# Redesigning a nanobody against a bacterial nucleotidyltransferase domain

Our target was a bacterial polymerase beta nucleotidyltransferase domain-containing protein.

Target sequence: MDKILEEDLKNLKELLEKYKKEKKVLLAYLFGSCAERKTHKRSDIDIAIYLTGSEKEKLQILENLLMCSKKKLDILRLDDEDESPFIIQKALKGIPLIEPDEEILYKLWDRVLHETEHIRLKRNIYLDLNE

Starting nanobody, numbered sequentially along the chain: EVQLVESGGGLVKPGGSLRLSCAASGFTVGDRAMAWFRQAPGKEREFVSAIYRAGDTRYADSVKGRFTISRDNAKNSLYLQMNSLRAEDTAVYYCAAMTDRYGRVRWGYWGQGTLVTVSS

Computed backbone of the complex, before any changes:
Amino acid sequence: MDKILEEDLKNLKELLEKYKKEKKVLLAYLFGSCAERKTHKRSDIDIAIYLTGSEKEKLQILENLLMCSKKKLDILRLDDEDESPFIIQKALKGIPLIEPDEEILYKLWDRVLHETEHIRLKRNIYLDLNE
Amino acid sequence: EVQLVESGGGLVKPGGSLRLSCAASGFTVGDRAMAWFRQAPGKEREFVSAIYRAGDTRYADSVKGRFTISRDNAKNSLYLQMNSLRAEDTAVYYCAAMTDRYGRVRWGYWGQGTLVTVSS
């Protein structure tokens, strides 16, 4: 649809693939209005990433990703243990930008399902992820 | 309260130079990534230059070799030295700072902009 959006997502995906090869990014998801195809006005690009390494290395990666995009880019850090499980859940239901690391993905889903137990859809969601 | 205030814009002939300043308050300039963006009339805002917390710098290809970003922690200010200016550099220039709130990272603080016009 939007050529600038398409270019930004292509550039972001290429940079994220580089960091995946270096094992510095283990998850990356597109979520929010771009993932839901509700890109009417001033849509920001929302991505969620799981970072590894020192905080200095993580900040450098975050800075490089912000520079990659002409549109406003919001980055959710999935490696932040204080992040809301509802926001993590929304991000994980988005579109993967790289092949996810299975161990980290299962750990995050297990945390989300456990911490949202009272509103969680049945155990079927968890079993579907394993299938 | 965080504020970023740009200054130093003006009218300059092609080939000339300008130095933009961005005075920051509410945070220490050296504690986060800072950047310059610009927006020409009718165009999308575009990246110009950034300086990372460690002091490393980056430039858009269109300005490499002509523009220099720097900061002065004692004056809590960010600068953009612009040399060999061209008509295509005409734009409103914005200072921006990276924020990290609630695990959300973005260029979260912005100034109001300063106009640079490059014209014969």

Every structure and change in binding was computed, not measured.

## V105L

Taken alone, V105L was predicted to bind far less tightly than the starting design. In the nanobody's CDR3 loop, Val105 had nestled against target Leu62, Leu66 and Arg77, its backbone hydrogen-bonded to that of Ile75. With leucine, the nanobody could not be placed reliably, suggesting that this site suited a compact, beta-branched side chain.

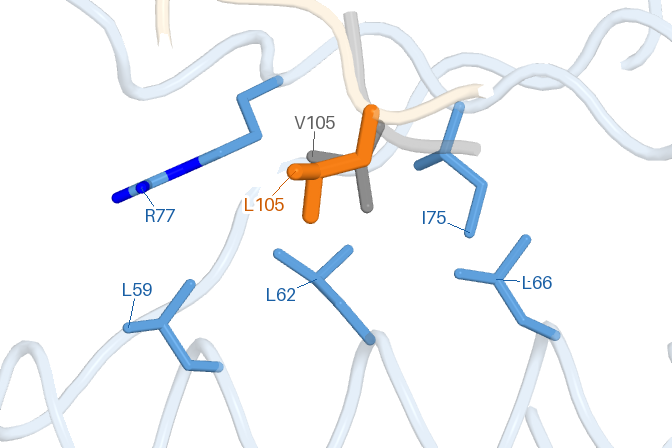
V105L near target Leu62, Leu66, Ile75 and Arg77, with the old side chain gray, the new one orange and target residues blue. These views use one predicted model apiece and draw its polar contacts as dashes; some don't hold up in repeat predictions, and the text doesn't count them.

## A33Y/R53K/D56Y/G103K

Basically, A33Y/R53K/D56Y/G103K pushed predicted binding sharply downward. Binder Ala33 and Arg53 had rested against target Glu63 and Leu59, respectively, while Asp56 grazed target Gln60 and Gly103 shared a backbone hydrogen bond with target Arg77. No dependable complex emerged, and we could not blame any single substitution.

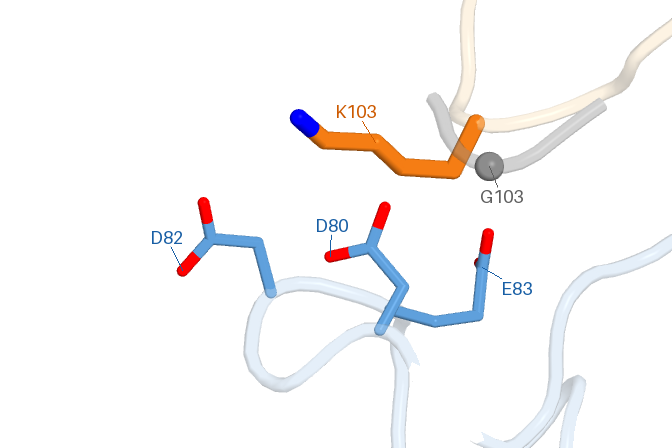
G103K beside target Asp80, Asp82 and Glu83.

## G103I

When we introduced G103I, what we saw was much looser modelled binding. Binder Gly103 had bonded to the backbone of target Arg77, but the variant's placement was uncertain. Glycine takes little room and allows unusual backbone angles, either of which may have mattered here.

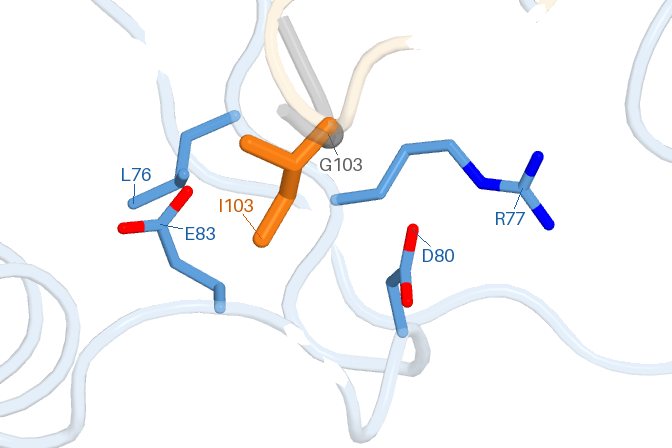
G103I with target Leu76, Arg77, Asp80 and Glu83.

## R106D

Swapped into the best design so far, still the original, R106D severely impaired predicted binding. Binder Arg106 had lain against target Asp74 in a salt bridge. Aspartate presumably turned that attraction into repulsion, and no convincing arrangement was found.

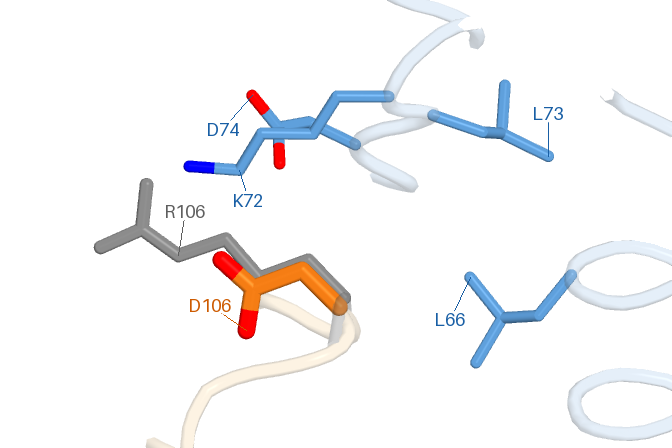
R106D near target Lys72, Leu73 and Asp74.

## R104V

The R104V variant was expected to bind more strongly than the best design so far. Binder Arg104 had leaned on target Leu76, whereas valine met target Asp74. Valine favors an extended backbone, so it may have steadied CDR3 alongside the target's strand. We carried R104V forward.

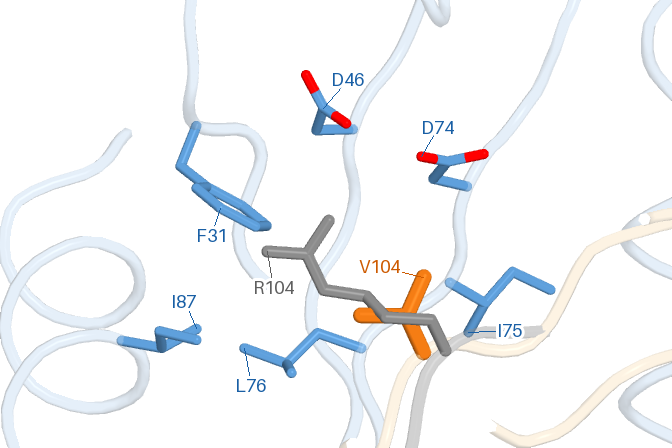
R104V among target Asp46, Asp74, Ile75 and Leu76.

## M98L

The computed verdict on M98L was a large loss of binding. At binder position 98, both methionine and leucine touched Glu63 and Leu66 on the target's helix, so the contacts did not explain it. Perhaps the flexible, unbranched methionine fitted more comfortably.

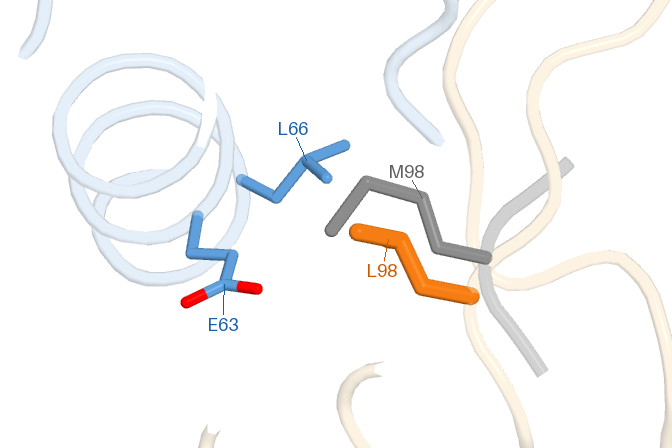
M98L beside target Glu63 and Leu66.

## G103I again

Added alone to the R104V design, G103I was predicted to bind far less tightly. Binder Gly103 had again bonded to the backbone of target Arg77, and isoleucine again left no trustworthy complex, strengthening the case for glycine.

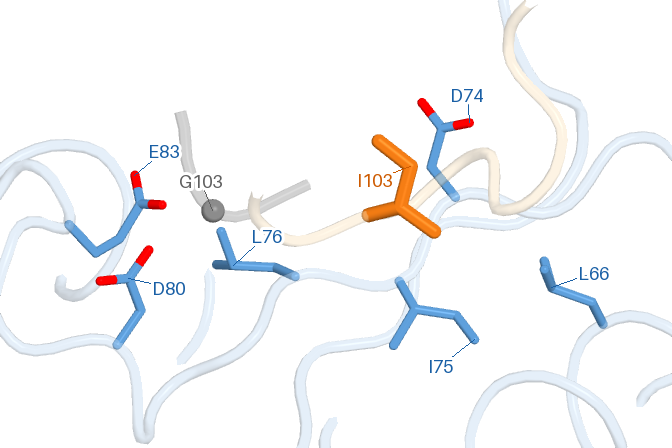
The G103I variant laid onto the earlier design's pose, near target Ile75, Leu76, Asp80 and Glu83.

## D56F

In short, D56F pushed predicted binding downward. In the best design so far, Asp56 of CDR2 formed a salt bridge with target Lys56. Phenylalanine lay against that same lysine, but the contact apparently did not repay the lost charge pairing.

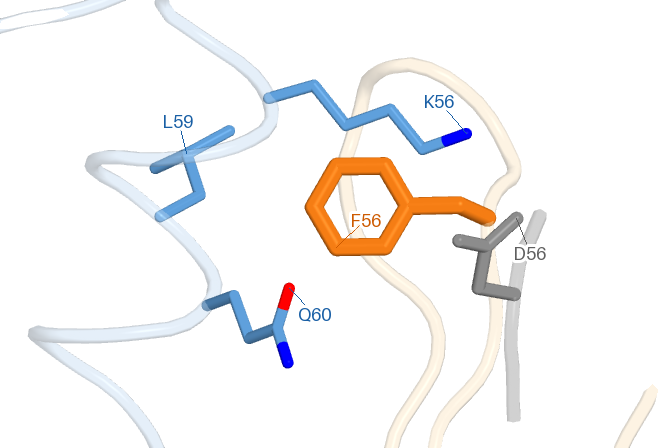
D56F with target Lys56, Leu59 and Gln60.

## R53V

When we introduced R53V, we saw much tighter modelled binding. Binder Arg53 had by now only brushed target Leu59. Valine settled against that leucine, and its backbone hydrogen-bonded to target Glu63. Elsewhere, binder Trp107 gained contact with target Met67. A short hydrophobic side chain probably let CDR2 sit more snugly on the helix. We kept R53V alongside R104V.

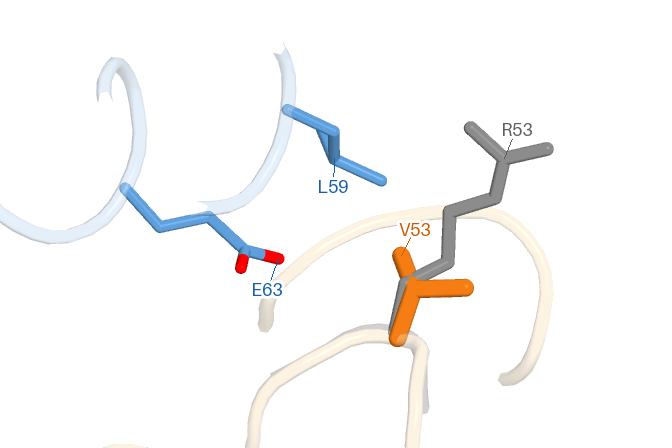
R53V near target Leu59 and Glu63, with the old binder laid onto the new pose.

## D56N/Y102R/V104A/V105L

Swapped into the best design so far, D56N/Y102R/V104A/V105L greatly impaired predicted binding. Binder Asp56 and Tyr102 had merely skimmed target Gln60 and Glu83, respectively, while Val104 and Val105 lay along the target's strand. The new contacts could not be assigned reliably. V105L was a suspect, given its earlier result, but the others may have contributed.

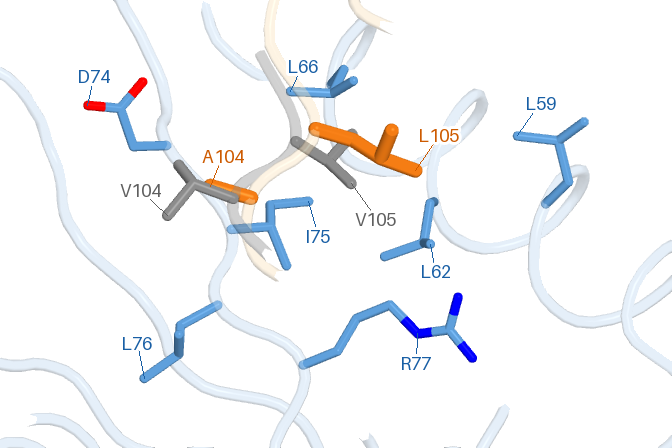
V105L and V104A among target Leu62, Leu66, Asp74 and Arg77.

## Y52N/M98S/V105F/W107F

The Y52N/M98S/V105F/W107F variant was expected to bind far more weakly than the best design so far. Binder Tyr52, Met98 and Trp107 had together covered the target's helix from Leu59 to Met67. All three shrank while Val105 grew, and no credible binding geometry remained. Lost packing and crowding were both plausible causes.

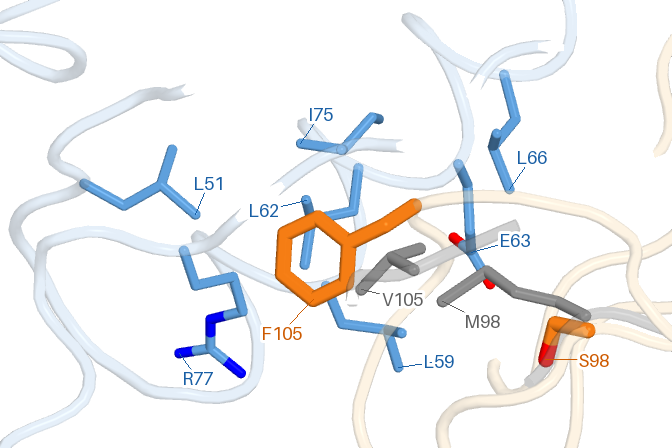
V105F and M98S near target Leu62, Glu63 and Leu66, with the variant laid onto the earlier design's pose.

## Y52R/A54D/D56L/R58K

The computed verdict on Y52R/A54D/D56L/R58K was a gain in binding. Binder Arg52 preserved the tyrosine's contacts with target Gln60, Glu63 and Met67 and its hydrogen bond to Asn64, while adding a salt bridge to Glu63. Binder Lys58 stayed against target Met67 and added a hydrogen bond to its backbone. Binder Asp54 now grazed target Gln60, while Leu56 had no lasting partner.

The new polar bonds may have helped, but no substitution was tested separately. We carried all four forward.

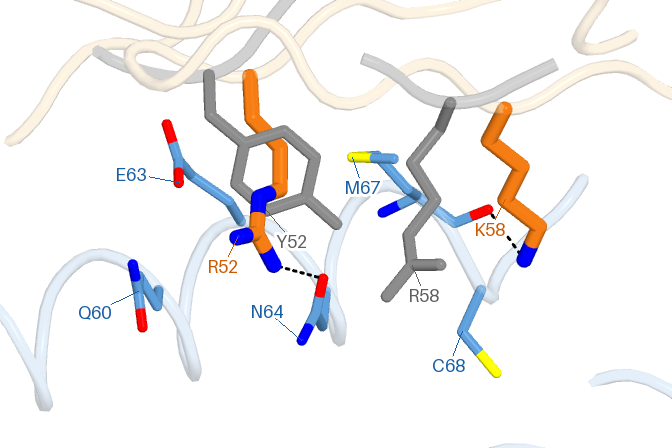
Y52R and R58K with target Gln60, Glu63, Asn64 and Met67.

## R52N/V104R/V105F/W107L

Taken together, R52N/V104R/V105F/W107L was predicted to bind far less tightly than the best design so far. The nanobody shifted. Its Asn52 lost the salt bridge and scarcely reached target Glu63, Phe105 lost target Leu66, and Leu107 only brushed that leucine. Binder Val53 let go of target Leu59 and Glu63, and framework Glu44 lost its salt bridge to target Lys71.

Binder Arg104 did form salt bridges with target Asp46 and Asp74, but these apparently could not offset the wider disruption.

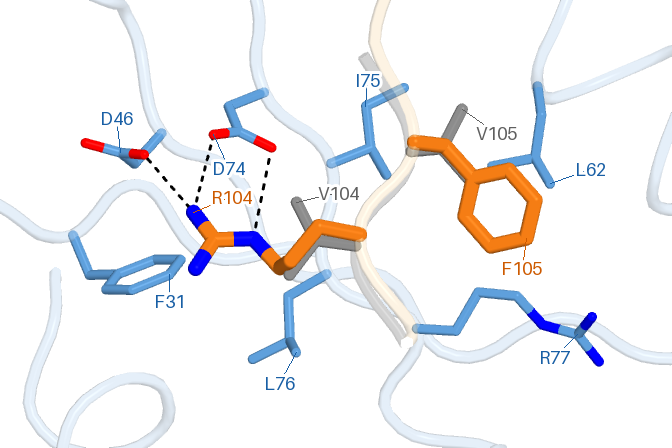
V105F and V104R among target Asp46, Leu62, Asp74 and Arg77.

## V105M

Put simply, V105M pushed predicted binding downward. Methionine kept the backbone bond to target Ile75 and the contact with Leu62, but lost Leu66 and Arg77. Binder Val53 also parted from target Leu59. Once again, a longer side chain seemed to fit less well than valine.

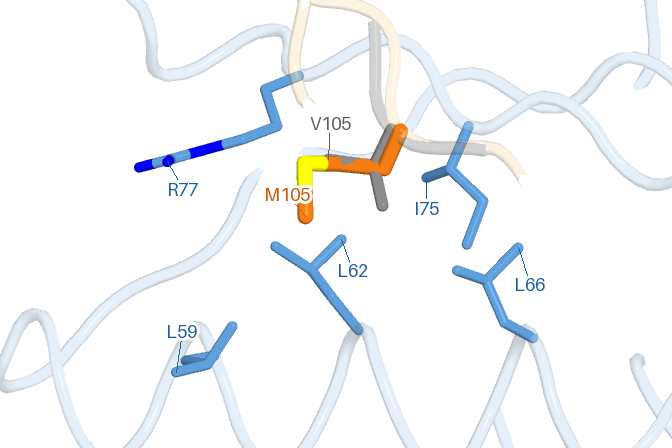
V105M near target Leu62, Leu66, Ile75 and Arg77.

## D100W

When we introduced D100W, we saw looser modelled binding. Binder Asp100 had formed a salt bridge with target Arg77. Tryptophan rested on target Leu59 instead, and binder Val105 also lost touch with that arginine. The charge pair may have held it in place for packing.

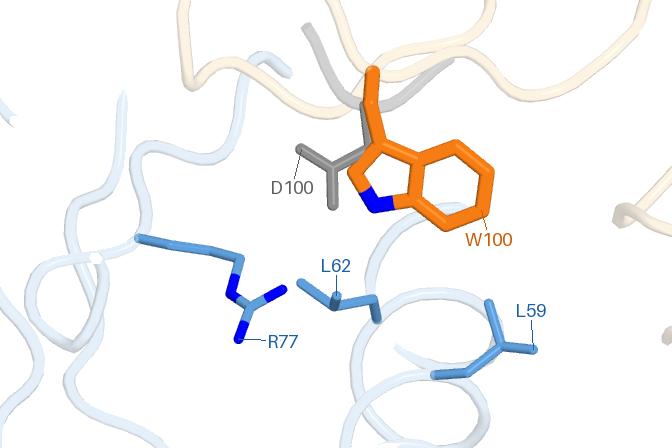
D100W with target Leu59, Leu62 and Arg77.

## R106L

Swapped into the best design so far, R106L impaired predicted binding. Leucine still touched target Asp74 but could not replace the salt bridge. Together with the larger loss from R106D, this suggested that positive charge mattered at binder position 106.

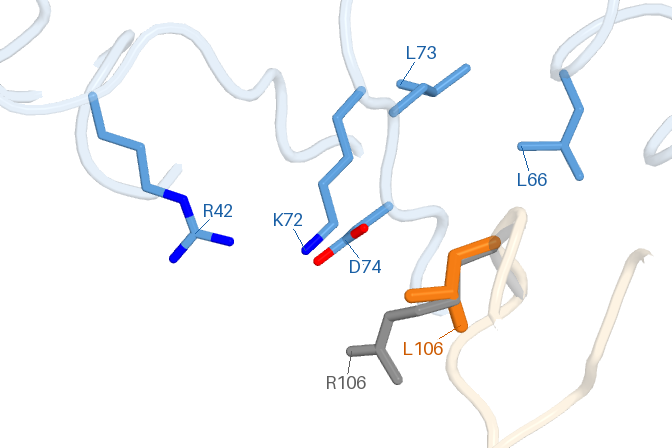
R106L beside target Lys72, Leu73 and Asp74.

## Y52R/R53V/A54D/D56L/R58K/R104V

The best design overall combined these substitutions and was predicted to bind far better than the start, with a confidently modelled interface.

Final sequence: EVQLVESGGGLVKPGGSLRLSCAASGFTVGDRAMAWFRQAPGKEREFVSAIRVDGLTKYADSVKGRFTISRDNAKNSLYLQMNSLRAEDTAVYYCAAMTDRYGVVRWGYWGQGTLVTVSS

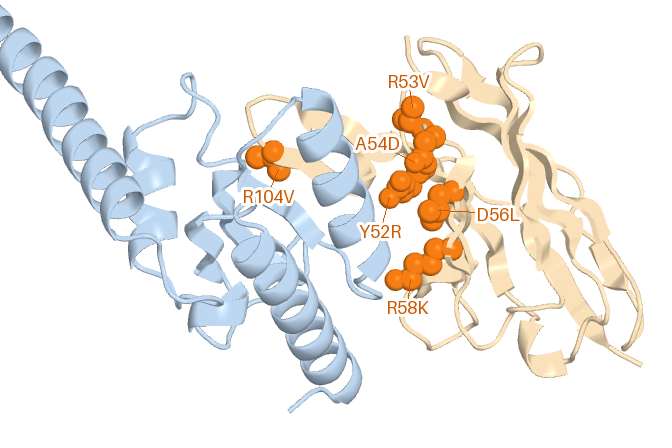
The whole final complex, with the target pale blue, the binder pale orange and side chains that differ from the start as orange spheres.

So what did this target want? Along its helix, the predictions favored a binder with compact, hydrophobic Val53 against target Leu59, and Met98 and Trp107 covering target Leu66. They also favored binder Arg52 and Lys58 facing target Glu63 and Met67, though only as part of a group.

Along its strand, they favored backbone pairing through binder Gly103 and Val105, with another valine between them. Complementary charges flanked that stretch: binder Asp100 for target Arg77, and binder Arg106 for target Asp74. They argued against adding bulk at binder positions 103 or 105, putting leucine at 98, or trading either flanking salt bridge for a hydrophobic contact.